The target is an S26 family signal peptidase from Mitsuokella.

Target sequence: MKMTKWQKVILGTILGGLVFFHPGIELPKVFYTNLTASIPRGLYVVIPCTTLRDGDIVVYRPTDATLQFAKAQGYGPKLLNPGYRLIKKIGALPQETYQVAPGTNDFYANGQFIGQAQPTDPMGNELPVQYGTHSVPKDSFLPIGTNPLSFDGRYEGTVPMDNILARVVPILLID

Starting binder sequence: SKPLSVKELQKLFKESINKAVDLGQEKGVSLEETIKIFKQAFKESSENYKPGETAEQIIRNLYQRIKKAIEEAAQ

In silico complex, binder last:
């Protein structure tokens, strides 16, 4: 349970993404580092996937609509990169529902409370809150984060399953 | 056979990394060289990945790459 100085340095190096930032080499498609607050931060590894379920963690390409929104709002160059990848949980699958309640902004995915949609970002810009009740279309999924401030399906809406690159599981968490 | 749970995979990964680090120290491989070995092993694990490998197989294969590289550096 107790870690040596060397073990701390090596594990800290892995979490710091040193493996994933090697110049001139495309990022590995087996290991993914999540450093955003939308899901638990840490190192994730791919697993074989034949069937997707609610709660599965997936790596996916943002939709064109999400990329255009990020560009229009001046959100950081990372979201403007078409090679950028998102990591979220599946909150709803085809024929399941999600909603953002008008008035309260409560966001539900497949009947489960996720958080509250924020009508504006901290700079006062409007966010594209998906008010109302929606069914997940065939061949799509609803991404959710665990953080109340996650940029997820409450703003993105649904994402085509064809955008999914991998199903992943955490193997080393910061907390 | 039954796949490992997420908690079991996390334990396996931490134990494998810690065991490889301890081996590097035991064999007198410098911390700097051990870091280089880990970087290369992660890269090779990704380059040699075959679709259908389980997370357990990926982790165990990663450990074997690191172990062999440490043993070679110690010669």

Everything we say here about structures and binding comes from computational prediction, with nothing measured at the bench.

We begin with F42V, in the binder's second helix, where the phenylalanine rests against I14 and F31 of the target. Compared with the starting design, our incumbent, predicted affinity decreases. The valine keeps F31 and picks up the target's L18, and the binder's L62 now meets F31 too, but the contact with I14 is gone. A short, branched side chain probably cannot span this hydrophobic patch as the ring does. We keep F42.

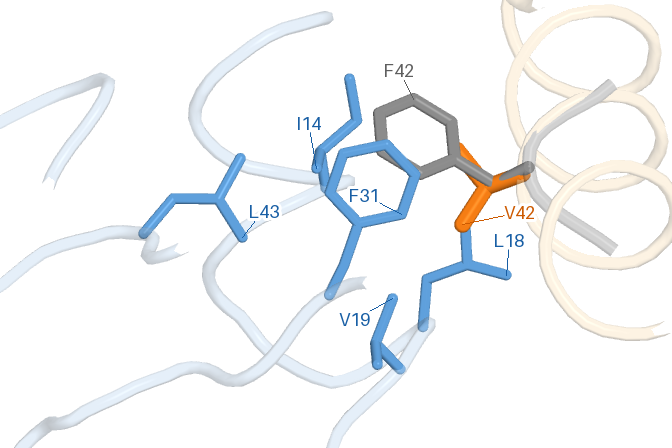
F42V, with the old side chain in gray, the new one in orange, and target residues including I14, L18 and F31 in blue. Throughout, dashed lines are the polar contacts of just the one model drawn; the discussion ignores those that don't recur across predictions.

Over in the first helix, consider F13Y. The binder's F13 lies against the target's L43, I171 and L172, all on strands. With the substitution in place, modelled affinity falls. Tyrosine touches the same residues, although the binder's I17 loses hold of the target's I14. The added hydroxyl may be poorly accommodated in such nonpolar surroundings, and we do not adopt it.

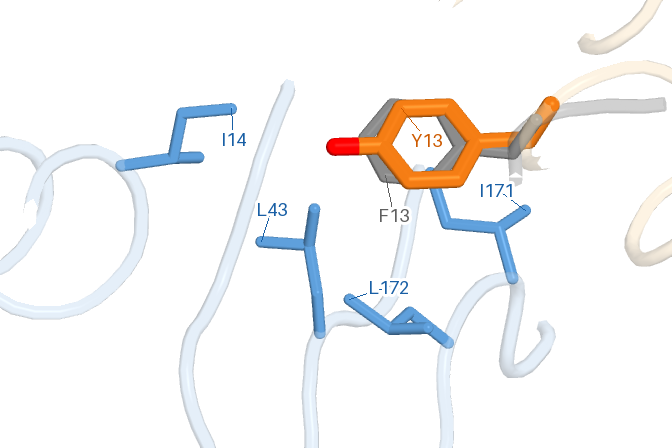
F13Y beside the target's I14, L43, I171 and L172.

S46G removes a side chain in the second helix that only grazes the target's P28, V30 and F31. The predicted effect on binding is neutral. Glycine retains just a glancing contact with V30, which suggests that the serine hydroxyl contributes little. With nothing gained, the incumbent stays.

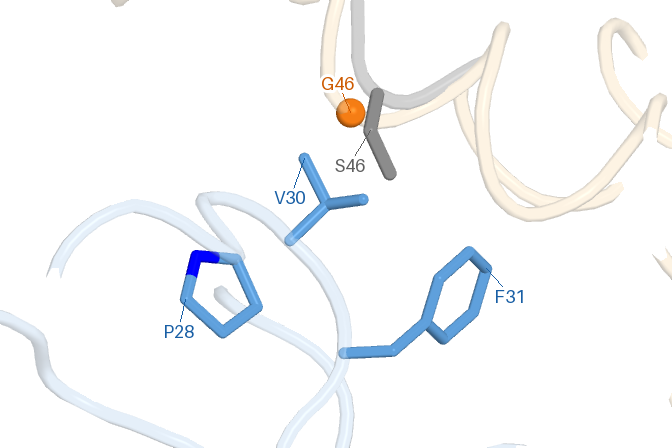
S46G near the target's P28, V30 and F31.

Now F13V, which returns us to the binder ring that lies on the target's L43, I171 and L172. This mutant's predicted engagement with the target remains about steady. Of those partners valine keeps only I171, while the binder's F42 now reaches L43. That adjustment may offset some of the loss, but the mutant offers no advantage and we keep F13.

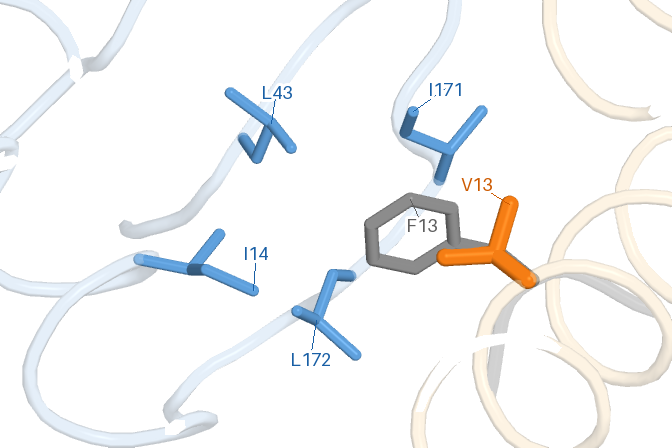
F13V with the target's L43, I171 and L172, along with I14.

S46I puts a larger, branched side chain in place of the serine at the edge of the target's P28, V30 and F31. Relative to the incumbent, predicted affinity decreases sharply. The mutant cannot be placed on the target with any confidence, so we have no new contacts to interpret. Since glycine is tolerated here and isoleucine is not, a plausible reading is that space is tight. The serine stays.

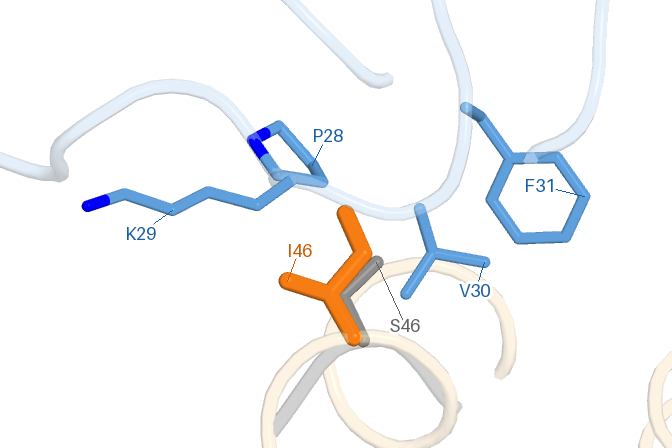
S46I laid onto the earlier design's pose, beside the target's P28, K29, V30 and F31.

Let's move to the third helix for A55V. The alanine makes only faint contact with the target's V45, V46 and I47. With valine introduced, computed affinity holds roughly steady. The new side chain settles against V45 and I47, and the binder's K14 gains a contact with the target's L11. So there seems to be room for valine, but added contact need not mean a better prediction, and we leave the incumbent as it is.

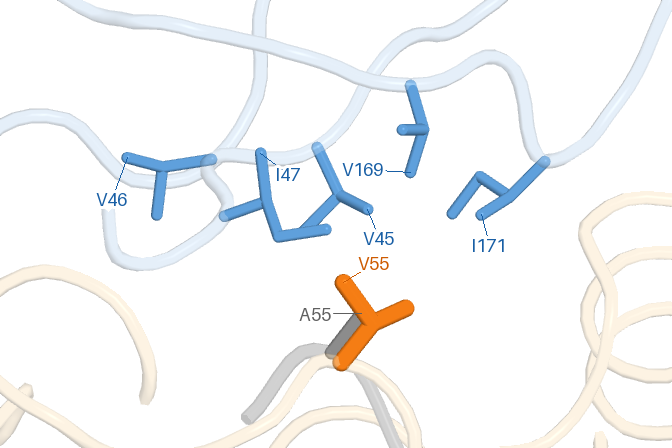
A55V facing the target's V45, V46 and I47.

Q10A shortens a glutamine in the first helix that hydrogen bonds to the backbone of the target's P170 and leans on I171. The effect on binding is predicted to be unfavorable. Alanine still touches I171, and the binder's L62 gains the target's F31, but a methyl group cannot make the hydrogen bond. That bond probably helps fix the helix against the target's strand, so Q10 is retained.

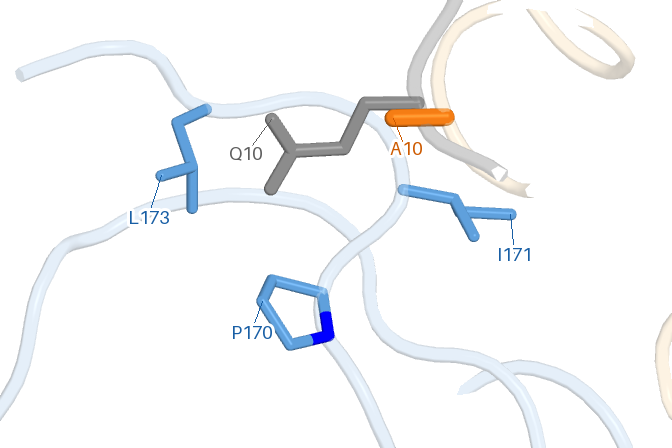
Q10A next to the target's P170, I171 and L173.

Farther along that helix we have Q25Y, where the glutamine lies against the target's W6. In the model, this mutant's engagement with the target fades markedly. Yet tyrosine keeps W6 and adds the target's M3, so the contacts do not explain the drop. An aromatic ring beside a tryptophan is evidently no guarantee of improvement, and we keep Q25.

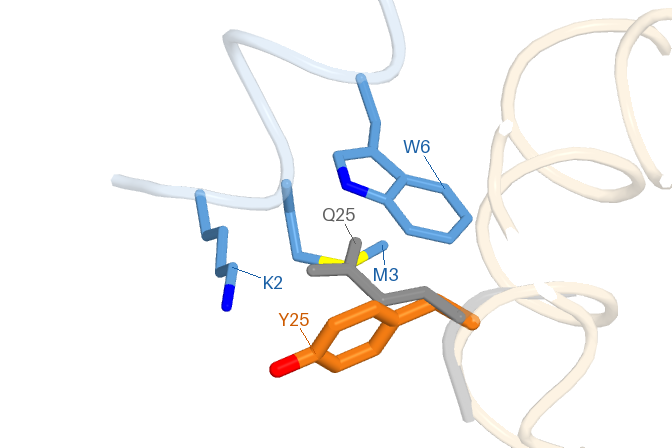
Q25Y with the target's K2, M3 and W6.

N18F, also in the first helix, replaces an asparagine that sits against the target's Q7. Against the incumbent, predicted affinity increases. The phenylalanine keeps Q7 and extends to the target's M1, M3 and L11. Elsewhere, the binder's I17 lets go of the target's L11, and the binder's L31 lets go of the target's I10. The ring probably more than makes up for this by covering nonpolar surface that asparagine leaves unused. The N18F mutant becomes our incumbent.

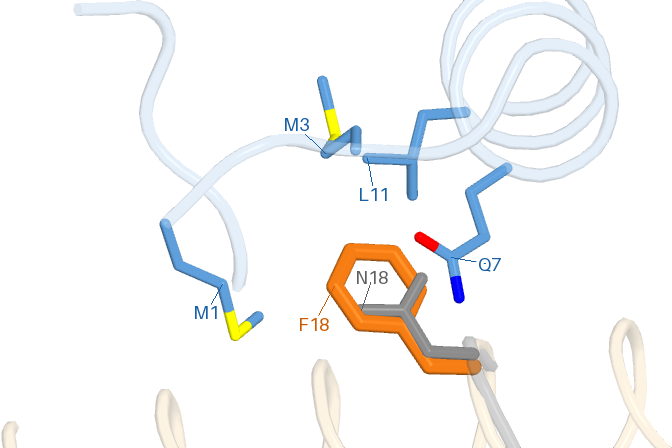
N18F among the target's M1, M3, Q7 and L11.

On that background we try L9W, at a leucine in the first helix that just brushes the target's V169 and I171. With tryptophan introduced, modelled affinity falls steeply. The binder takes up a different pose, with W9 against the target's F20 and I25. The bulky ring may not fit the original arrangement, or it may favor a competing patch. Either way, we keep L9.

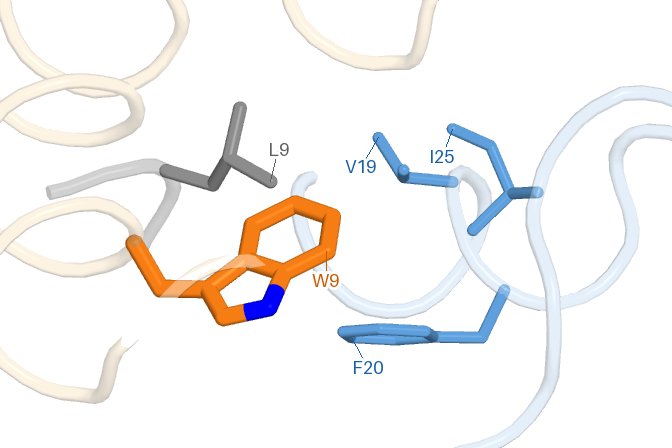
L9W with the old binder laid onto the new pose, near the target's V19, F20 and I25.

Y49L takes us into the loop after the binder's second helix, where the tyrosine lies across the target's V30 and V46. The predicted effect on binding is strongly unfavorable. Leucine holds V30 but misses V46, and the binder's F18 slips off the target's M1. It seems that the reach of the tyrosine matters, and that hydrophobicity alone cannot replace it. Y49 stays.

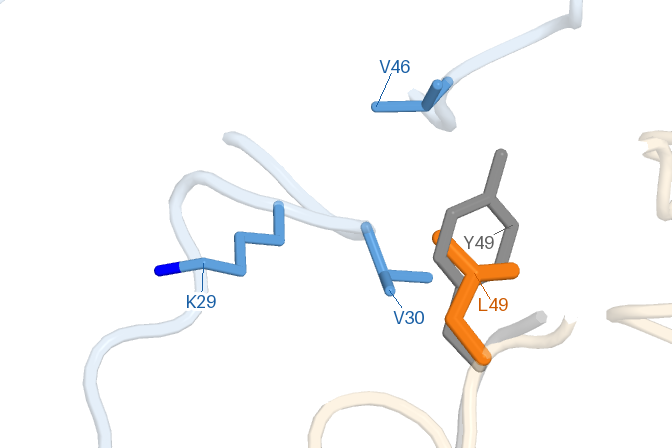
Y49L beside the target's K29, V30 and V46.

S45T adds a methyl group to a serine in the second helix that skims the target's V30 and F31. This mutant's engagement with the target is predicted to intensify. Threonine makes a firmer contact with F31, and the binder's L31 regains the target's I10. The methyl group plausibly fills a small gap next to the aromatic ring while the hydroxyl is preserved. We carry it forward, so the incumbent is now N18F/S45T.

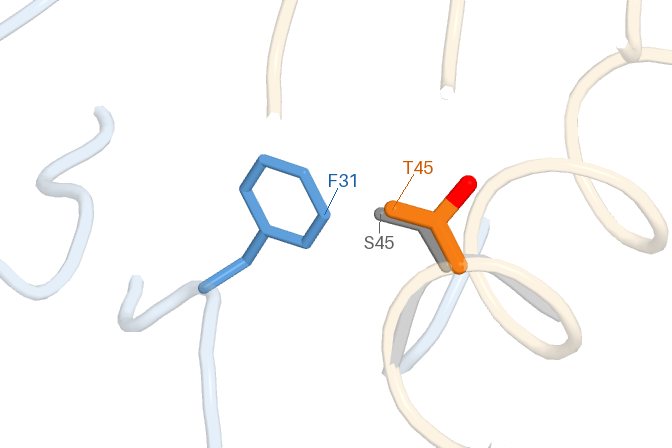
S45T against the target's F31.

Next is F42Q. In the current incumbent, the binder's F42 contacts the target's I14, V19 and F31. Following the substitution, predicted affinity decreases. Glutamine holds only F31. The binder's F38 picks up the target's I14, but the binder's L31 and S46 lose their respective contacts with the target's I10 and V30. Like valine, glutamine fails to reach I14, which suggests that this site wants a large hydrophobic side chain. We keep the phenylalanine.

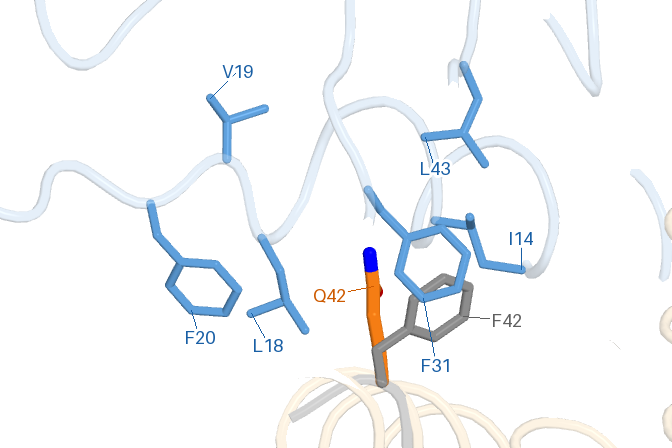
F42Q with target residues including I14, V19 and F31.

T34Y, in the same helix, enlarges a threonine that has only marginal contact with the target's W6 and I10. With this substitution, computed affinity falls. Tyrosine presses onto I10, while the binder's L31 and I35 both lose that residue and the binder's Q10 loses its hydrogen bond to the target's P170. The binder does gain contacts, from I17 to the target's L11 and through a hydrogen bond from Q25 to the target's W6. The ring probably displaces neighbors that already fit well, so T34 stays.

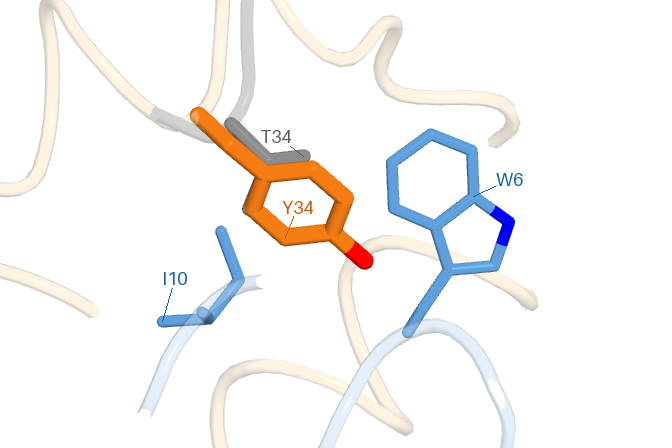
T34Y near the target's W6 and I10.

F13L puts leucine in place of the binder ring resting on the target's L43, I171 and L172. The modelled effect on binding is unfavorable. Leucine keeps only I171, although the binder's I17, F38 and F42 gain the target's L11, I14 and L43, respectively. Recall that valine gives up the same partners with little predicted cost, albeit on an earlier incumbent. The contacts do not explain that difference, and size alone gives us no rule here. We retain F13.

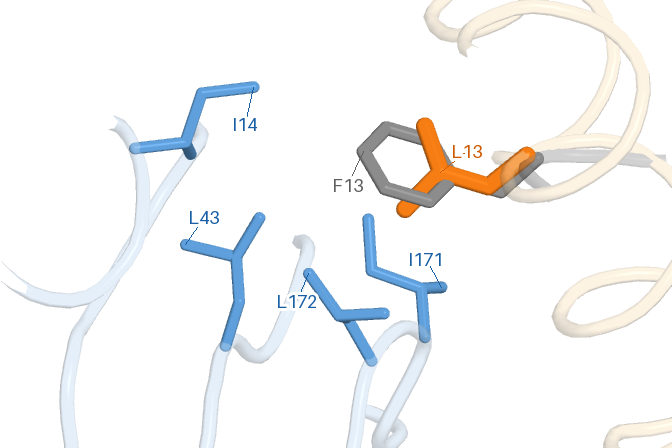
F13L beside the target's L43, I171 and L172, along with I14.

K39R exchanges one positively charged side chain for another in the second helix, where the lysine lies along the target's L18 and V19. The mutant's predicted engagement with the target is essentially unchanged. Arginine leaves both residues and only grazes the target's G17. The lysine's contacts therefore seem to count for little, and the incumbent stands.

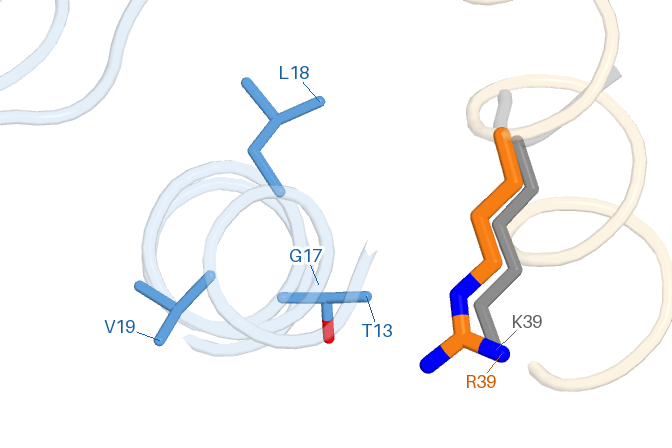
K39R near the target's G17, L18 and V19.

Its neighbor is the site of F38D, which replaces a binder ring that sits on the target's I10. With the incumbent as reference, predicted affinity decreases. Aspartate makes only slight contact with the target's I10 and L18, even as the binder's F13 and I17 gain the target's I14 and L11, respectively. We have probably lost useful packing and placed a charge in greasy surroundings, where it has no partner. F38 stays.

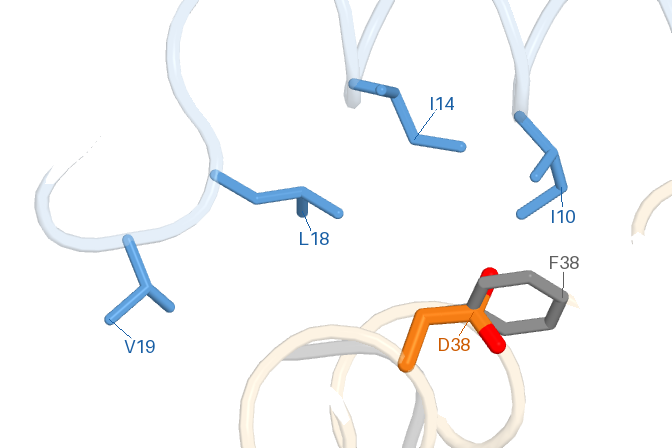
F38D with the target's I10, I14, L18 and V19.

That leaves N18F/S45T as the best design overall. Its interface is modelled with confidence, and it is predicted to bind far better than the starting design.

Final binder sequence: SKPLSVKELQKLFKESIFKAVDLGQEKGVSLEETIKIFKQAFKETSENYKPGETAEQIIRNLYQRIKKAIEEAAQ

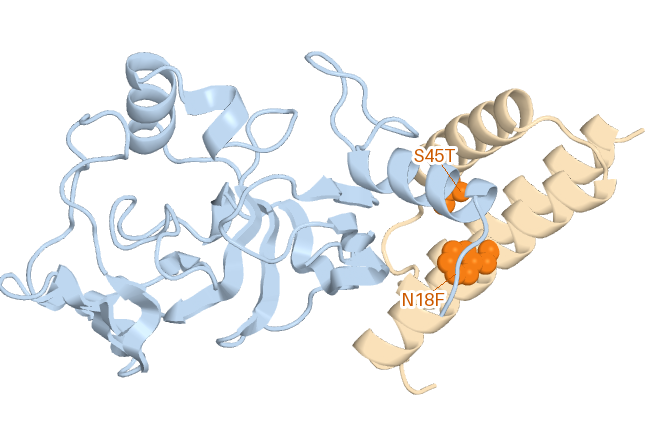
The whole final complex, with the target in pale blue, the binder in pale orange, and the substituted side chains F18 and T45 as orange spheres.

So what does this target want from a binder? The predictions favor a largely hydrophobic face with a few well-placed polar groups. Against the target's N-terminal helix and the residues just before it, they favor phenylalanine at binder position 18, covering M3, Q7 and L11, and at position 38, on I10. The binder's I17, V21, L31 and I35 add to that packing, and its D22 hydrogen bonds to the target's Q7, though none of these is tested by substitution.

Around the target's V30, F31 and V46, the predictions favor a large hydrophobic ring at binder position 42, threonine at 45, a small residue at 46 and tyrosine at 49. Along the target's P170 to L172, they favor the backbone hydrogen bond from the binder's Q10. Phenylalanine at binder position 13 is unsurpassed there, although valine does about as well.

What they disfavor is shortening the binder's side chains at 10, 42 and 49, putting polar or charged groups in place of the rings at 38 and 42, and using tyrosine or leucine at 13. They also disfavor the added bulk of tryptophan at 9, tyrosine at 25 or 34, and isoleucine at 46. In these models, extra nonpolar surface helps only at particular sites, and a new contact is not in itself a sign of tighter binding.